Reading an antibody interface with a metal-dependent transcriptional regulator

The starting design is an antibody Fv of 225 residues, set against a mostly helical surface of its target, a metal-dependent transcriptional regulator from Eubacteriales.

Target sequence: MRTFVNESAENYLETILILSKKLPVVRSVDIANELGFTKPSVSVAMKNLRQKNQITVTDSGFIYLTDSGKEIAEMIYERHRILSELLISLGVPEDIATQDACRIEHVISAESFDAVKKAIRRCREREDSAPVNPSASPATSTQS

Starting design: VH: QITLKESGPTLVKPTQTLTLTCTFSGFPWTHSLIQMSWIRQPPGKALEWLASIYLKDTKLYNPSLKSRLTVTKDTSKNQVVLTMTNMDPVDTATYYCARSLMSLFDYWGQGTLVTVSS VL: DIQMTQSPSSLSTSVGDRVTITCRASQDISEYLAWYQQKPGKAPKLLIYDADALRSGVASRFSGSGSGTDFTFTISSLQPEDVATYFCQQTLDGSTTFGQGTKLEIK

Residues are numbered sequentially along each chain, not by an antibody scheme. All structures and binding outcomes here are computed predictions, with no experiment behind them.

Heavy-chain CDR-H2 covers target residues I88 to G91, while CDR-H3 reaches target E85, I120, C123 and R124. Light-chain CDR-L1 and CDR-L3 lie along the target helix bearing Y77, E78 and R81, and CDR-L2 pairs with the charges of target R121, R124 and D128. Each variant is made from the working design, the best so far, and compared with it.

Carrying light-chain D50S, the binder is predicted to hold the target more weakly than the starting design does. The CDR-L2 aspartate forms salt bridges with target R121 and R124. The variant cannot be placed reliably, so its contacts are unknown, but a neutral serine probably makes a poor partner for these arginines. D50 stays.

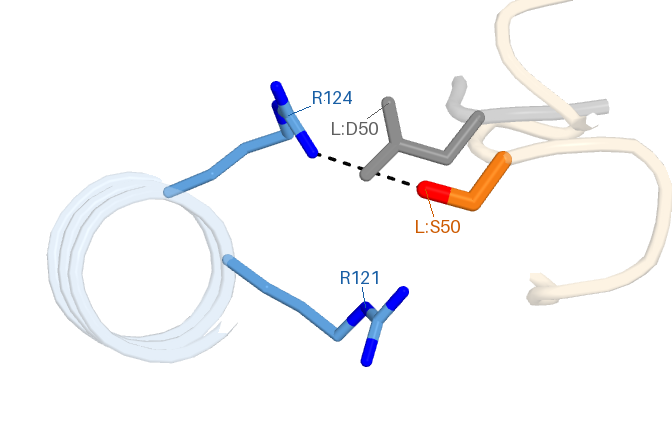
Light-chain D50S beside target R121 and R124, with the old side chain in gray, the new one in orange and target residues in blue. Here and below, any dashes link polar atoms that lie close in one sampled model; the text goes by what most predictions agree on, which may be fewer bonds.

The predicted effect of heavy-chain L101F + light-chain Y32D, judged against the working design, is a large reduction in binding. Heavy-chain L101 rests against target C123 and R124, while light-chain Y32 hydrogen-bonds to target E78 and covers I82. No dependable pose emerges for the variant. Phenylalanine may crowd its site, and aspartate may repel E78, but their effects cannot be separated. Both are dropped.

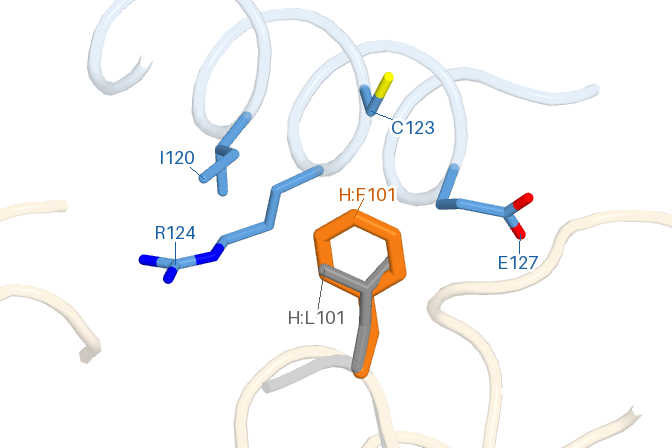
Heavy-chain L101F with target I120, C123, R124 and E127.

Relative to the working design, light-chain G94M is predicted to favor complex formation. The CDR-L3 glycine only grazes target E85, whereas methionine lies against both E85 and I88. Its flexible, nonpolar side chain probably covers surface that glycine cannot reach. Other contacts adjust too: heavy-chain S103 gains a hydrogen bond to target R81, and heavy-chain L60 leaves target I88. This variant becomes the working design.

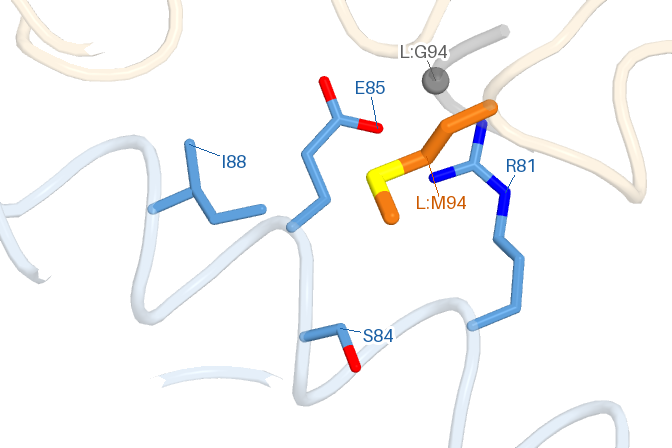
Light-chain G94M with target R81, S84, E85 and I88.

With heavy-chain S32Y + light-chain D93I, the binder is expected to bind more weakly than the working design. The CDR-H1 tyrosine settles against target L86, S89 and L90, where serine makes little contact. In CDR-L3, however, isoleucine gives up the aspartate's hydrogen bond to target Y77 and only brushes R81. That polar loss may outweigh the added packing, though the pair cannot establish it. Neither edit is kept.

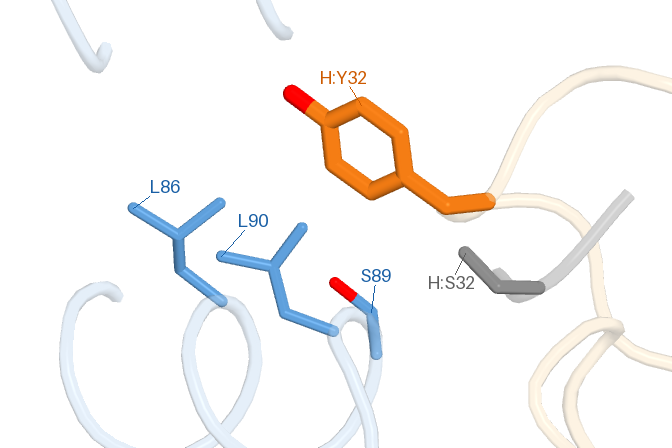
Heavy-chain S32Y with target L86, S89 and L90.

Carrying heavy-chain H31W + light-chain T91L, the binder forms a weaker modelled interaction than the working design. Tryptophan meets target C123 as histidine does, and leucine retains the backbone hydrogen bond to target R81, so the edited positions explain little. Nearby, heavy-chain I34 loses target E127 and heavy-chain L101 loses target C123, which suggests disturbed packing among the loops. The pair is set aside.

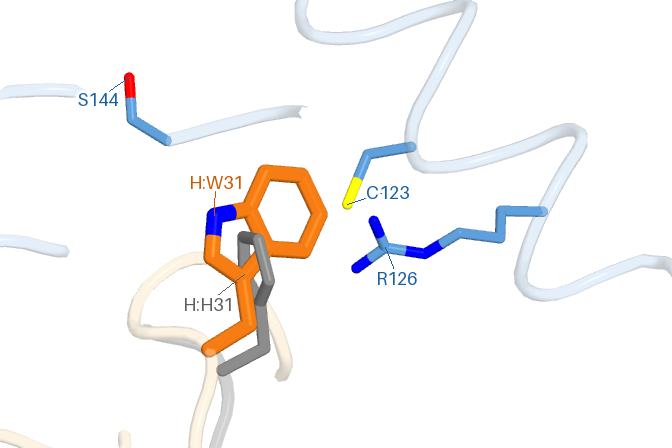
Heavy-chain H31W with target C123, R126 and S144.

The computed effect of light-chain R55K on binding, judged against the working design, is about neutral. Lysine preserves the salt bridge from CDR-L2 to target D128 and adds some packing there. Either positive side chain seems to serve, and the working design keeps arginine.

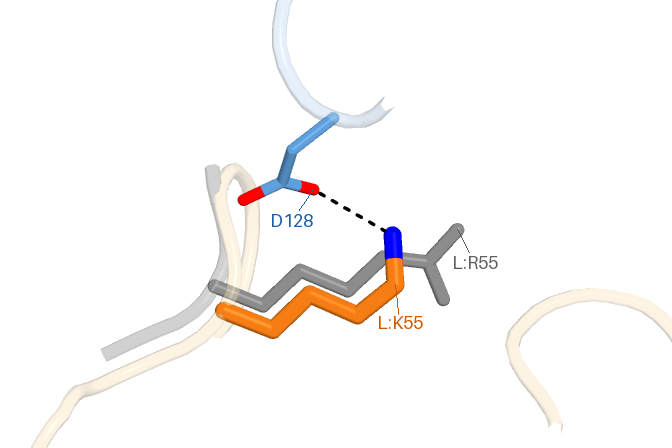
Light-chain R55K with target D128.

Relative to the working design, light-chain D93W seems to disfavor complex formation in the prediction. Tryptophan leans on target Y77 but loses the aspartate's hydrogen bond to it. Together with the variant containing D93I, this suggests that a small, acidic side chain suits this spot near target Y77 and R81 better than a hydrophobic one. The aspartate remains.

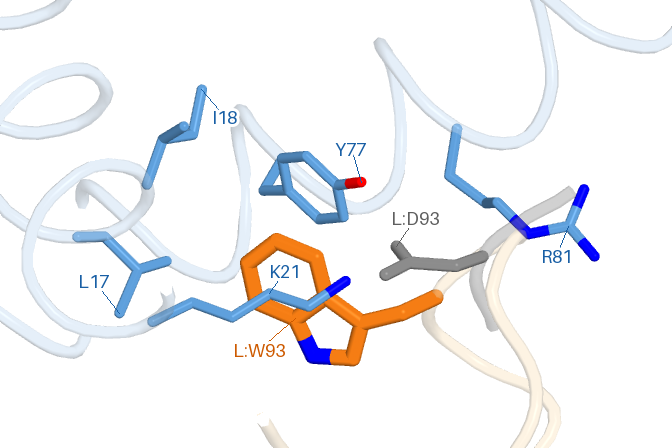
Light-chain D93W with target L17, I18, K21, Y77 and R81.

The variant with heavy-chain H31M is predicted to bind about as strongly as the working design. Methionine maintains the histidine's contact with target C123 and also reaches E127. An extra contact need not bring a net benefit, and the edit is not carried forward.

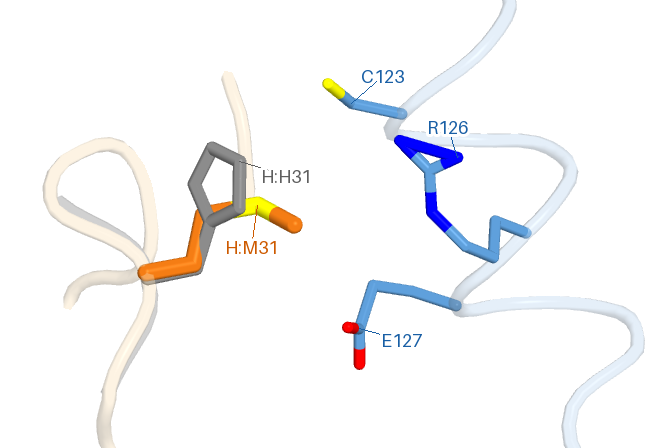
Heavy-chain H31M with target C123, R126 and E127.

Carrying heavy-chain Y54R + M102E, the binder forms a far weaker predicted interaction than the working design. Y54 hydrogen-bonds to target E85 and lies across E85, I88 and S89, whereas arginine pairs with target E94. M102 nestles against target E85 and I120, whereas glutamate makes a salt bridge with target R124 but brings negative charge close to E85. The binder also shifts on the target. Lost packing and repulsion plausibly outweigh the new salt bridges, and both edits are discarded.

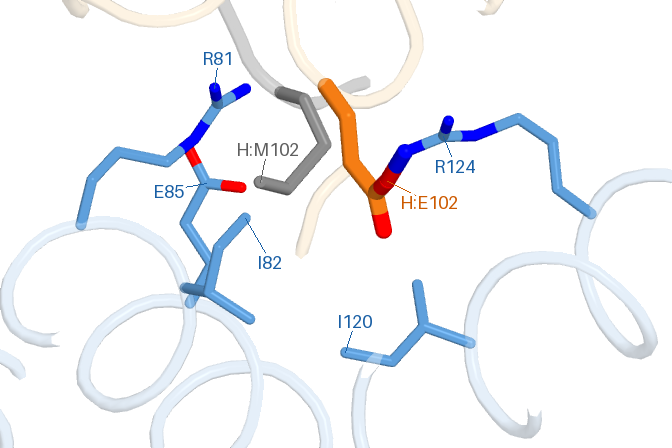
Heavy-chain M102E with target R81, I82, E85, I120 and R124.

The modelled effect of heavy-chain M102D alone is a large reduction in binding from the working design. Aspartate loses the methionine's packing against target E85 and I120 and places a like charge next to E85. This single edit shows how sensitive the position is, probably because it needs nonpolar bulk without negative charge. Methionine stays.

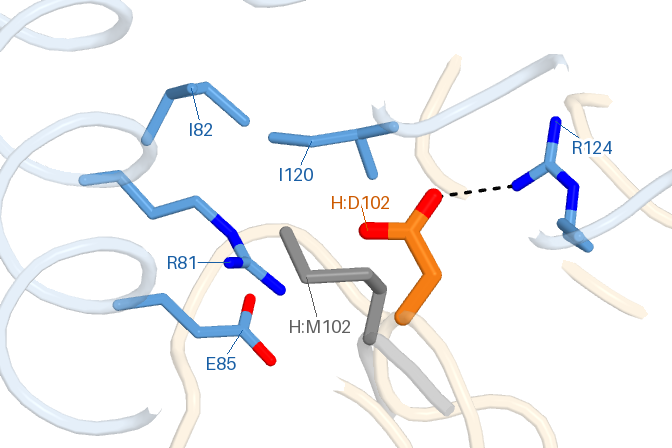
Heavy-chain M102D with target R81, I82, E85, I120 and R124.

Relative to the working design, heavy-chain T58M + Y107I is predicted to disfavor complex formation. Methionine extends the CDR-H2 contact from target I88 and G91 to V92 and P93, but sacrifices the threonine's hydrogen bond to the I88 backbone. In CDR-H3, Y107 only skims target A130, and isoleucine finds no lasting contact. The missing hydrogen bond is a plausible cost, although either edit could be responsible. Neither is retained.

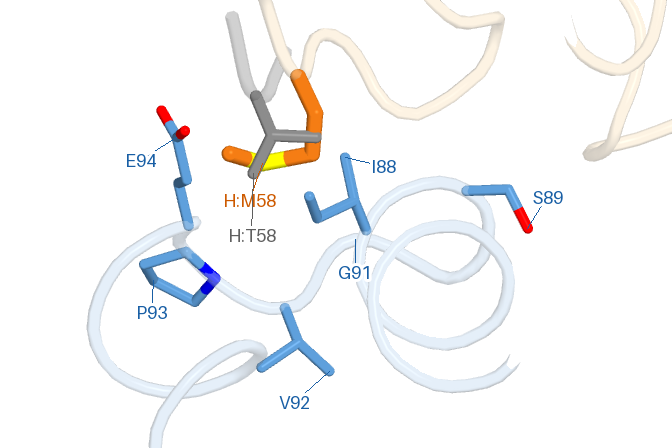
Heavy-chain T58M with target I88, S89, G91, V92, P93 and E94.

With light-chain R55K + T91Y, the binder is expected to bind more strongly than the working design. Lysine again holds the salt bridge to target D128. Light-chain position 91 trades a backbone hydrogen bond to target R81 for tyrosine packing against R124, and heavy-chain M102 gains contact with target L86. Since R55K alone is about neutral, T91Y probably supplies the gain, perhaps because an aromatic ring offers arginine a broad surface. Both edits enter the working design.

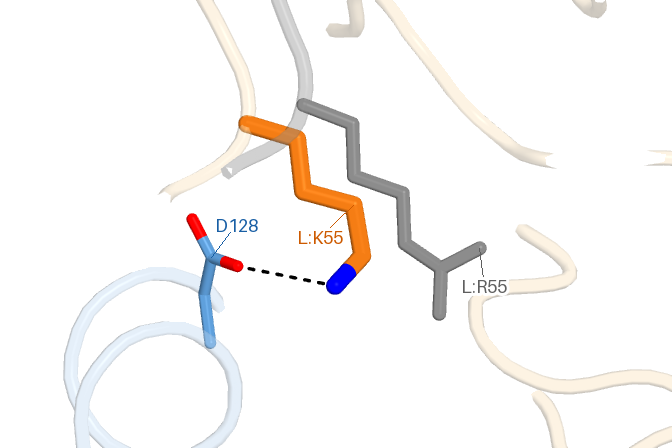
Light-chain R55K with target D128.

Carrying heavy-chain L101I + F105A, the binder forms a stronger computed interaction than the working design. Isoleucine keeps the leucine's contacts with target R124 and E127, lets go of C123 and adds a backbone hydrogen bond to R124. Heavy-chain R99 also gains a hydrogen bond to the backbone of target E127. Neither phenylalanine nor alanine at heavy-chain position 105 steadily touches the target, so any effect there is presumably indirect. CDR-H3 may settle more comfortably, but neither edit can take the credit alone. Both are carried forward.

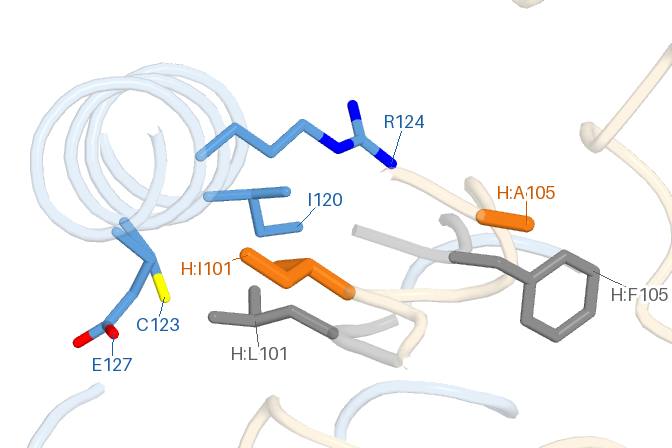
Heavy-chain L101I + F105A with target I120, C123, R124 and E127.

The predicted effect of heavy-chain S32Y + M102F, judged against the working design, is roughly neutral. Tyrosine makes fuller contact with target S89 and L90 than serine does. Phenylalanine preserves the methionine's contacts with target E85, L86, I120 and R124 and adds I82. Losses elsewhere may offset these gains, including the salt bridge from light-chain E31 to target K117. An aromatic residue seems tolerable at heavy-chain position 102, at least in this pairing, but the working design is unchanged.

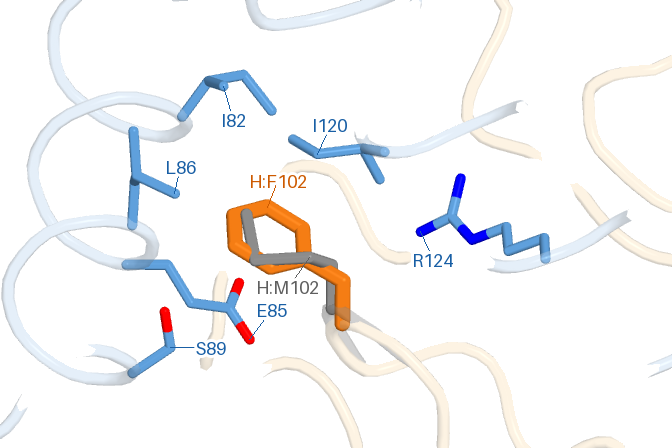
Heavy-chain M102F with target I82, E85, L86, S89, I120 and R124.

The best design overall carries heavy-chain L101I + F105A and light-chain R55K + T91Y + G94M. It is predicted to bind far better than the start, and its interface is modelled with confidence.

Its sequence: VH: QITLKESGPTLVKPTQTLTLTCTFSGFPWTHSLIQMSWIRQPPGKALEWLASIYLKDTKLYNPSLKSRLTVTKDTSKNQVVLTMTNMDPVDTATYYCARSIMSLADYWGQGTLVTVSS VL: DIQMTQSPSSLSTSVGDRVTITCRASQDISEYLAWYQQKPGKAPKLLIYDADALKSGVASRFSGSGSGTDFTFTISSLQPEDVATYFCQQYLDMSTTFGQGTKLEIK

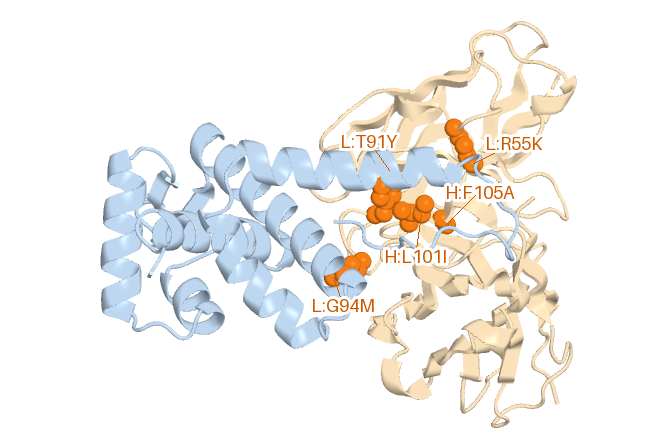
The whole final complex, with the target in pale blue, the binder in pale orange and side chains that differ from the start as orange spheres.

Against this target, the predictions favor nonpolar packing around E85, L86, I88 and I120, supplied by methionine at light-chain 94 and methionine, or possibly phenylalanine, at heavy-chain 102. Around target R124 they favor aspartate at light-chain 50, tyrosine at light-chain 91, and heavy-chain I101 together with A105. Target D128 accepts lysine or arginine at light-chain 55, while target Y77 and R81 suit aspartate at light-chain 93. The best design also retains heavy-chain Y54 and T58 and light-chain Y32, which combine packing with hydrogen bonds, though none is tested alone. The predictions argue against exchanging these polar contacts for bulk, against removing the charge at light-chain 50, and most clearly against an acidic side chain at heavy-chain 102, beside target E85.